A phenylalanine on a loop between helices marks this site on a HAD family hydrolase from Helicobacter, with acidic side chains nearby. All structures and binding outcomes here are computed predictions, with no affinity measurements behind them.

The target sequence: MAKIMGIKGFILDLDNTLYDENQYLYNVFLDFWTKYFFTQENFEDICTQTLSDETRLHSKDIFRTFLELTPLGYAQNYHDELFSIYASIQCKLSLYEDAQEFLDFLKQQDYQIAILTNGPIQAQKNKINNLKITGIPIFYAREDGIEYEKPHPKAFLKVLNHFRLSPKDCCMIGDNPYTDIEGADKARILPILLKRGYAKNVQNHIQCDTISNFKVLKDLIK

The starting 66-residue minibinder: VKFPEPSLSEVNREGPDGFRPVRREMRRLAGDDRAAYARLVELLRTGDDEGFQAELDELERRRAAQ

In silico complex, binder last:
């Protein structure tokens, strides 16, 4: 934690770092459910199972996992429909309260801030819009190809160039050891693991500072 | 009929099961009217609490007139 005192640039993950992605996924699944299962009572049971930490950690395709728990099962057309909803759904999203306060503090103190996010670009743009995040540069790691997503260092290097800072003057805060922490380490950027999302109990293979919320960081830097 | 005030913050704390009573009331008031139910779902997800309550009140009024 003492190393944070010299940091000038903050690189932040989006999903499960600044907001709970389960808010977004719940609305995607409910919209789909409303079209096909209007009268059935078990949506919340299926949604709770689909969004559980264990399922989120091990699922390679959350929409397939959801569909397989419904009476429909998997079919490509249903999966395509879920992806379409995921990319464009209009819903109110809220940042974690401590994340909102931290972003406001960083802006007030003239720190450099950037969001660096994996995932389909259209969906991530839609999430940013629904969260009403403005005035912060957003870096979509998939922009140059899916192979350049975190943990690949390329997107981290783009953020450093934007900041005009060296890696030692920046930190990366994220919830995922295998993308955020590993990618920051490869780019020689100080990694800080946020133990809040569905990966909170995963053992981190890279030694780094950990936090459970942003209030600790705010207190340490002012 | 009193309806609970919807909140997506309950999904963040209690998961999807926290919305079960709200969804049950939405289905009861909408009955077979899928379009009315879908409208309630949209108001819920966009956070339009006043619009949501107004639609619930309208549906309750319509059922009472039948």
């Amino acid at each position: 934690m003492a190393k944070i005192m010299g940091i000038k640039g903050f690189i932040l993950d989006l999903d499960n770092t600044l907001y709970d992605e389960n808010q977004y996924l719940y609305n995607v699944f409910l919209d789909f459910w409303t079209k096909y299962f209007f009268t059935q009572e078990n949506f919340e049971d299926i949604c709770t199972q689909t969004l559980s930490d264990e399922t989120r950690l091990h699922s390679k395709d959350i929409f397939r996992t959801f569909l397989e728990l419904t009476p429909l099962g998997y079919a490509q057309n249903y999966h395509d429909e879920l992806f379409s909803i995921y990319a464009s759904i209009q819903c109110k999203l809220s940042l974690y309260e401590d994340a909102q306060e931290f972003l406001d503090f960083l802006k007030q103190q003239d720190y450099q801030i950037a969001i660096l996010t994996n995932g389909p670009i259209q969906a991530q743009k839609n999430k940013i819009n629904n969260l009403k995040i403005t005035g912060i540069p957003i870096f979509y790691a998939r922009e140059d190809g899916i192979e350049y997503e975190k943990p690949h260092p390329k997107a981290f290097l783009k953020v450093l160039n934007h900041f005009r800072l060296s890696p030692k003057d920046c930190c990366m805060i994220g919830d995922n050891p295998y993308t955020d922490i590993e990618g920051a380490d490869k780019a020689r950027i100080l990694p800080i693991l946020l133990k809040r999302g569905y990966a909170k109990n995963v053992q981190n293979h890279i030694q780094c500072d950990t936090i459970s919320n942003f209030k600790v960081l705010k207190d340490l830097i002012k | 009929v009193k309806f609970p005030e919807p909140s997506l913050s309950e999904v963040n704390r209690e998961g999807p099961d926290g919305f079960r009573p709200v969804r049950r009331e939405m289905r009861r008031l909408a009955g077979d009217d899928r379009a009315a139910y879908a409208r309630l779902v949209e108001l819920l997800r966009t956070g339009d609490d006043e619009g949501f309550q107004a639609e619930l009140d309208e549906l309750e009024r319509r059922r009472a007139a039948q």

The binder's second helix initially faces the target's Tyr26, Glu44 and Asp45, while its third runs past the target's Phe38, Leu30 and Asp31. Each variant mutates the running best binder and is compared with it.

What is the expected effect of Leu8Pro with Tyr37Phe? Binding is expected to improve, and both mutations are kept. Position 8, in the first helix, has no steady target contact either way. Position 37, in the third, rests against the target's Thr34 and Phe38 with or without its hydroxyl. Elsewhere, binder Asn12 gains hydrogen bonds to target Tyr26 and Asn27, while binder Arg27 loses its salt bridge to target Glu41. Neither mutation can be credited alone.

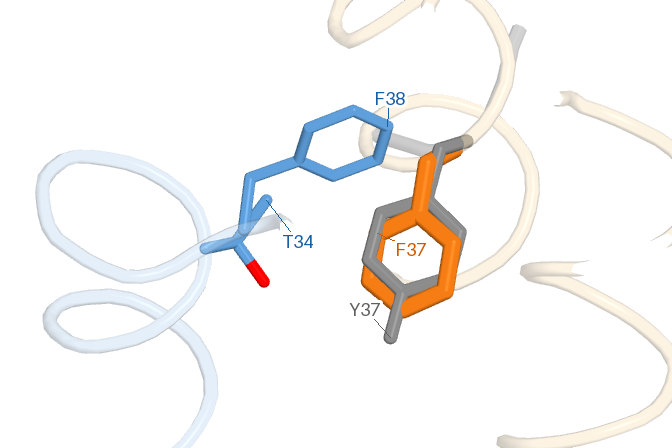
Tyr37Phe beside target Thr34 and Phe38, with the old side chain gray, the new one orange and target residues blue. The close-ups each come from a single predicted structure, whose polar contacts are dashed; only those that persist from model to model count as bonds in the text.

Would Arg34Thr make a stronger or a weaker candidate? Much weaker, by prediction. This third-helix arginine lies against the target's Phe38 and hydrogen-bonds to the backbone of its Lys35. The variant cannot be placed confidently, perhaps because threonine is too short for either contact.

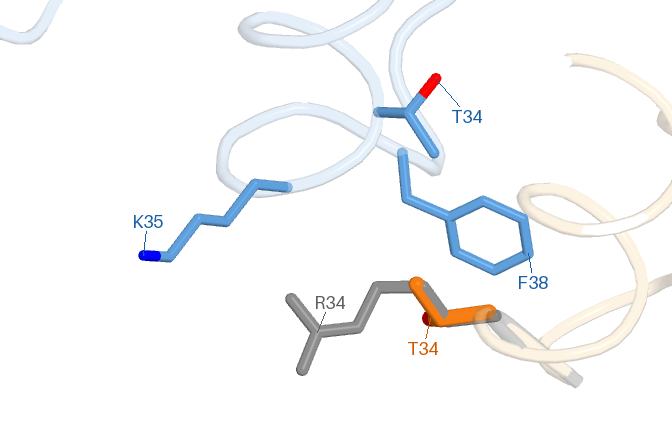
Arg34Thr laid onto the earlier pose, with target Thr34, Lys35 and Phe38.

Does predicted binding rise after Asn12Trp? Yes, and the mutation is carried forward. The first-helix asparagine hydrogen-bonds to target Tyr26 and Asn27. Tryptophan keeps the bond to Asn27 and spreads over Tyr26, Asn27, Leu30 and Phe43, a largely nonpolar patch that probably suits its broad ring. Binder Arg20, Arg23 and Arg27 also gain hydrogen bonds to the target's backbone, though binder Phe19 leaves Tyr26.

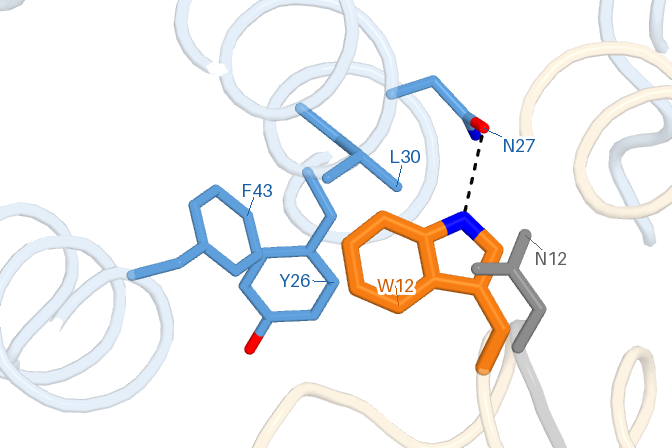
Asn12Trp with target Tyr26, Asn27, Leu30 and Phe43.

How should Val41Ile with Arg45Ile affect binding? It is expected to fall sharply, and no reliable pose emerges. In the binder's third helix, Val41 touches target Leu30. Arg45 forms a salt bridge with target Asp31, lies against Ile89 and Cys91, and hydrogen-bonds to the backbone of Gln90 and Lys92. Isoleucine cannot supply that charge, but this pair leaves the blame unassigned.

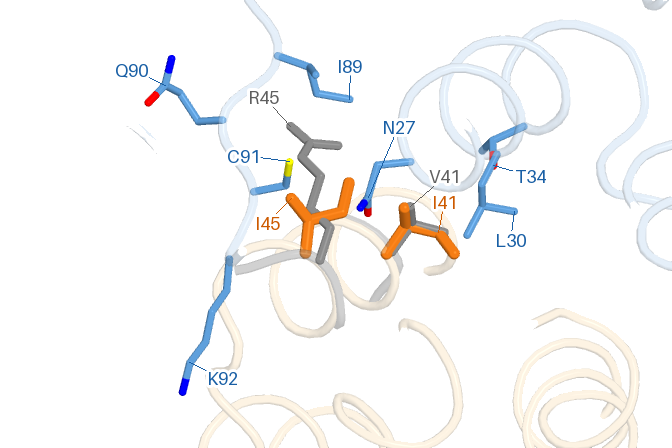
Arg45Ile and Val41Ile laid onto the earlier pose, with target Asn27, Leu30, Thr34 and Ile89 through Lys92.

Is a variant with Phe37Tyr and Arg45Ile stronger or weaker? Far weaker, the prediction suggests, again with uncertain placement. Tyrosine at 37 already sat against target Thr34 and Phe38 in the starting design, so suspicion falls on losing the arginine and its bridge to target Asp31, although that mutation is not isolated.

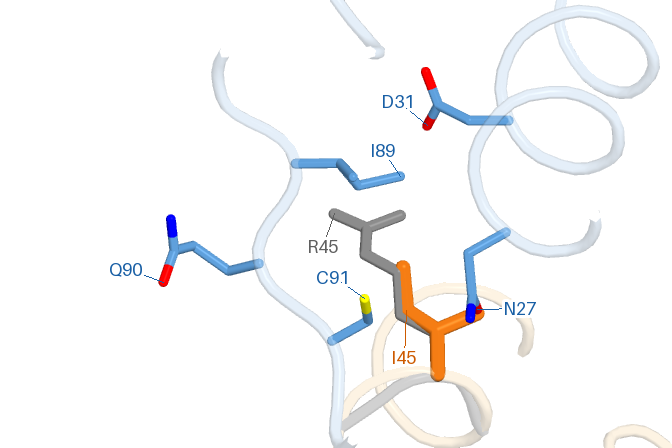
Arg45Ile laid onto the earlier pose, with target Asn27, Asp31, Ile89, Gln90 and Cys91.

Does binding rise with Val41Ile alone? No, it is predicted to drop steeply. Isoleucine touches the target's Leu30 just as valine does, so the contacts do not explain the loss. There may be little room for an extra carbon.

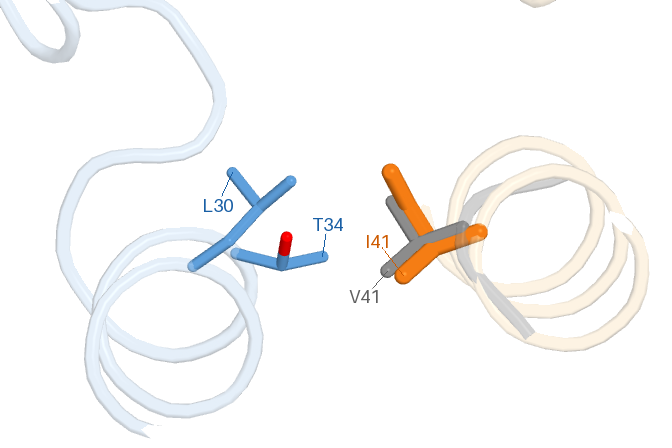
Val41Ile with target Leu30 and Thr34.

What is Phe37Leu expected to do? It should greatly diminish binding, leaving no dependable pose. Leucine remains hydrophobic but lacks the flat ring that both phenylalanine and tyrosine set against target Thr34 and Phe38, which suggests that shape matters here.

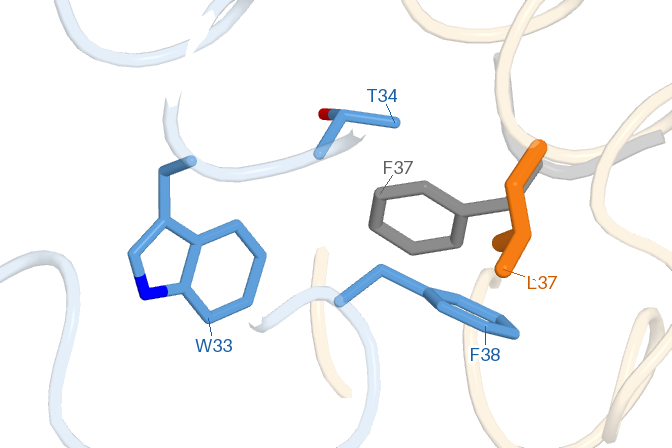
Phe37Leu laid onto the earlier pose, with target Trp33, Thr34 and Phe38.

Would Arg34Phe strengthen or weaken the candidate? It weakens it severely in the model, which finds no convincing placement. Arginine lies along target Lys35 and Phe38, and a phenyl ring offers bulk but cannot replace its hydrogen bond to the Lys35 backbone. Taken with threonine, this suggests a need for both length and a polar tip.

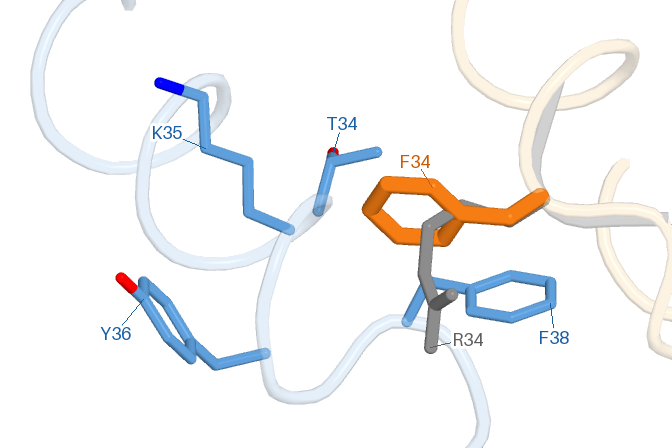
Arg34Phe laid onto the earlier pose, with target Thr34, Lys35, Tyr36 and Phe38.

Does computed binding go up after Arg20Val? No, it falls a long way, and the pose becomes uncertain. From the second helix, arginine forms salt bridges with target Glu44 and Asp45 and a hydrogen bond to the backbone of Glu41. A short, neutral valine presumably leaves this acidic cluster without a key partner.

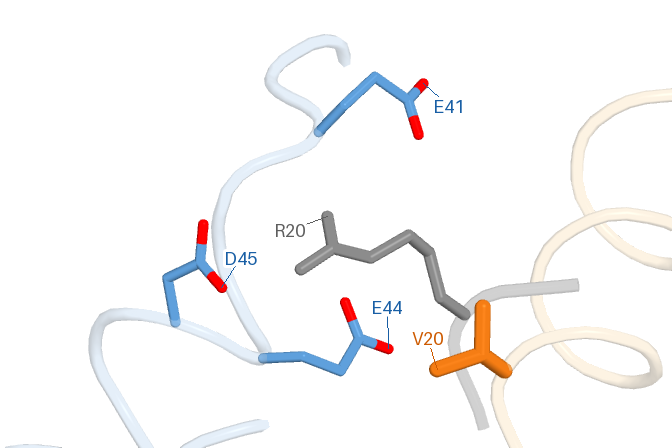
Arg20Val with target Glu41, Glu44 and Asp45.

What effect is expected from Glu5Phe? It is expected to enhance binding, and it joins the running best. Neither residue at this binder loop position steadily touches the target. Binder Arg13 no longer sits near the like charge of target Lys92, which may help, while binder Trp12 stops packing against target Asn27. No direct contact explains the gain.

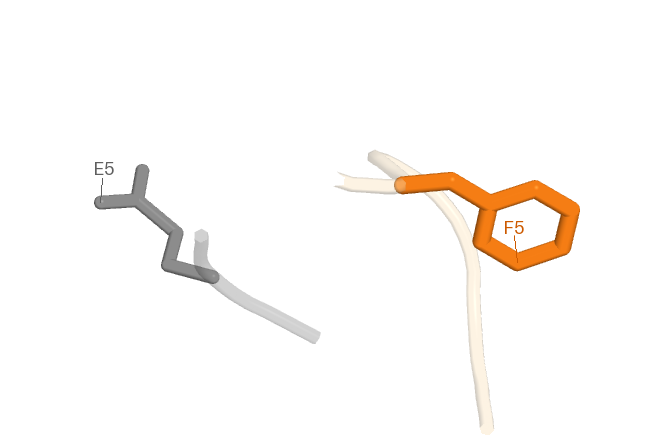
Glu5Phe, with the old binder laid onto the new pose and no target residue close enough to draw.

Would Arg24Asn with Arg45Thr give a stronger or a weaker binder? A much weaker one is predicted, with no trustworthy pose. Second-helix Arg24 pairs with target Glu41, while Arg45 pairs with target Asp31 and contacts the loop from Ile89 to Lys92. Both charges disappear together, so their shares cannot be separated.

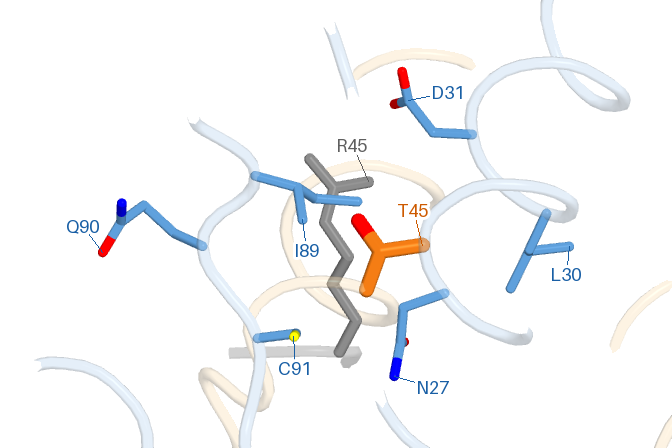
Arg45Thr laid onto the earlier pose, with target Asn27, Leu30, Asp31, Ile89, Gln90 and Cys91.

Does binding rise after Arg20Lys? No, it is predicted to fall, though less than with valine. Lysine still lies against target Glu44 and bridges to Asp45, but the salt bridge to Glu44 is gone, and binder Phe19 loses touch with target Phe43. Arginine's broad guanidinium group seems better able to serve both acids.

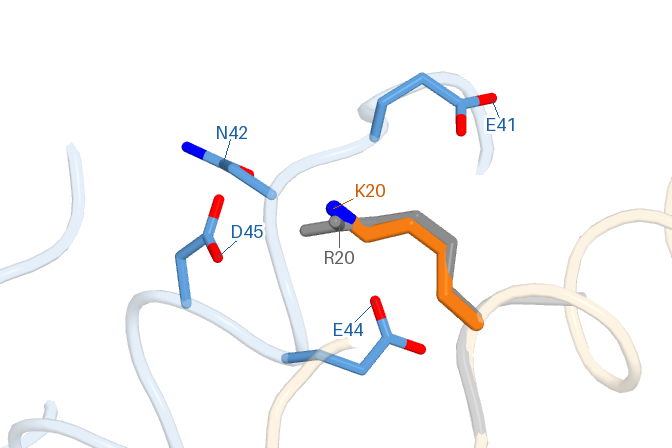
Arg20Lys with target Glu41, Asn42, Glu44 and Asp45.

How are Asp33Asn and Ala38Ser expected to affect binding? Hardly at all, and the running best is unchanged. Before and after, binder loop position 33 only grazes target Phe38, and third-helix position 38 only brushes target Thr34. Such peripheral positions appear to tolerate modest changes.

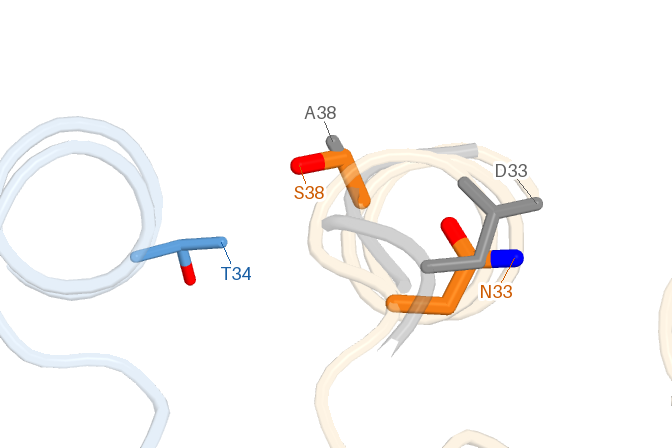
Asp33Asn and Ala38Ser with target Thr34.

Is the candidate stronger or weaker with Arg23Met and Ala38Val? Far weaker, as modelled. Second-helix Arg23 forms salt bridges with target Glu41 and Glu44 and hydrogen-bonds to the backbone of Gln40. Methionine gives these up and touches target Leu30 instead, while valine at 38 still only skims target Thr34. Binder Arg27 picks up the Gln40 backbone bond, but binder Phe19 leaves target Phe43. The lost charge is the likelier cause, though the pair cannot prove it.

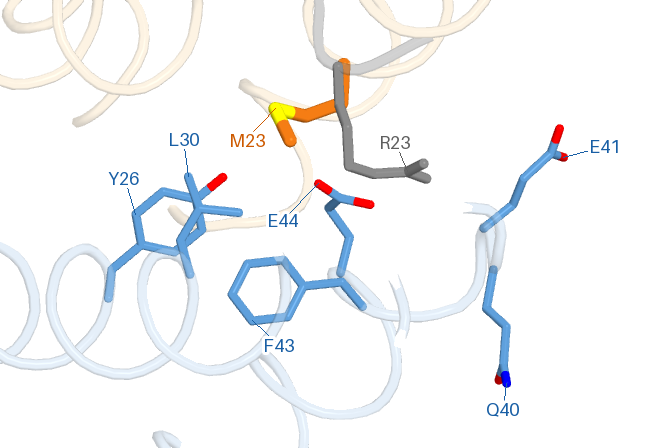
Arg23Met with target Tyr26, Leu30, Gln40, Glu41, Phe43 and Glu44.

Does predicted binding increase with Arg23Asn? No, it drops heavily. Asparagine touches target Phe43 and makes a backbone hydrogen bond with Glu44, but both salt bridges vanish, as does binder Arg20's bridge to Glu44. New contacts from binder Arg27 and Val41 do not compensate. Like methionine, asparagine is neutral, which points to a need for positive charge.

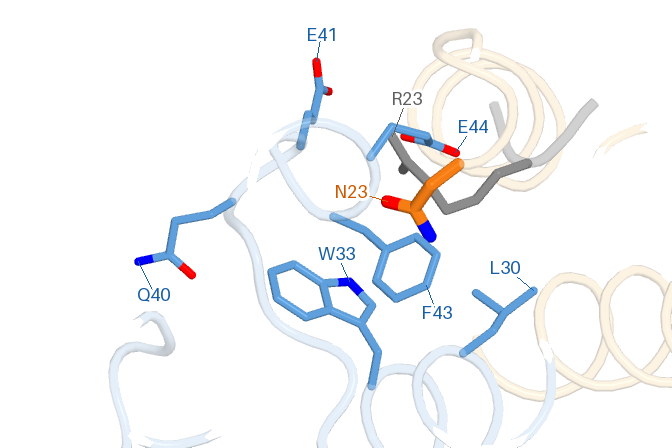
Arg23Asn with target Leu30, Trp33, Gln40, Glu41, Phe43 and Glu44.

The best design overall carries Glu5Phe, Leu8Pro, Asn12Trp and Tyr37Phe. It is predicted to bind far better than the start, with a confidently modelled interface.

Its sequence: VKFPFPSPSEVWREGPDGFRPVRREMRRLAGDDRAAFARLVELLRTGDDEGFQAELDELERRRAAQ

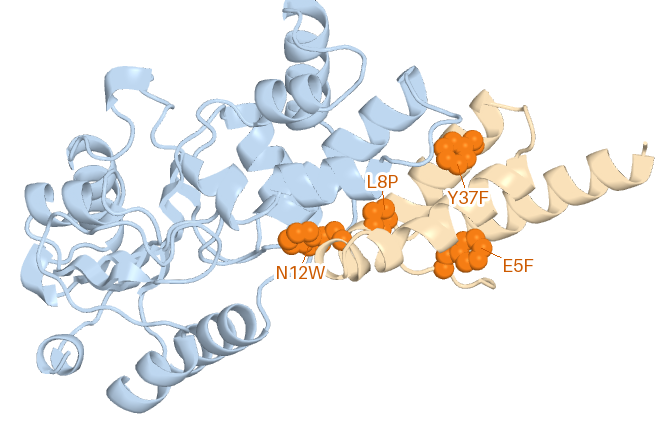
The final complex, with the target pale blue, the binder pale orange and the side chains that differ from the start as orange spheres.

For this target, the predictions favor arginines at binder positions 20 and 23, facing the target's Glu41, Glu44 and Asp45, and at 34, against its Phe38. They also support keeping binder Arg45, which meets target Asp31 and the Ile89 to Lys92 loop, and more tentatively Arg24, though both were changed only alongside other mutations.

Among the nonpolar contacts, they favor binder Trp12 on target Tyr26, an aromatic ring at 37 against target Thr34 and Phe38, and a compact valine at 41 on target Leu30. Binder Pro16, Phe19 and Arg27 complete the interface but are untested. The predictions argue against neutralizing the interface arginines, and against even conservative swaps such as lysine at 20, leucine at 37 or isoleucine at 41.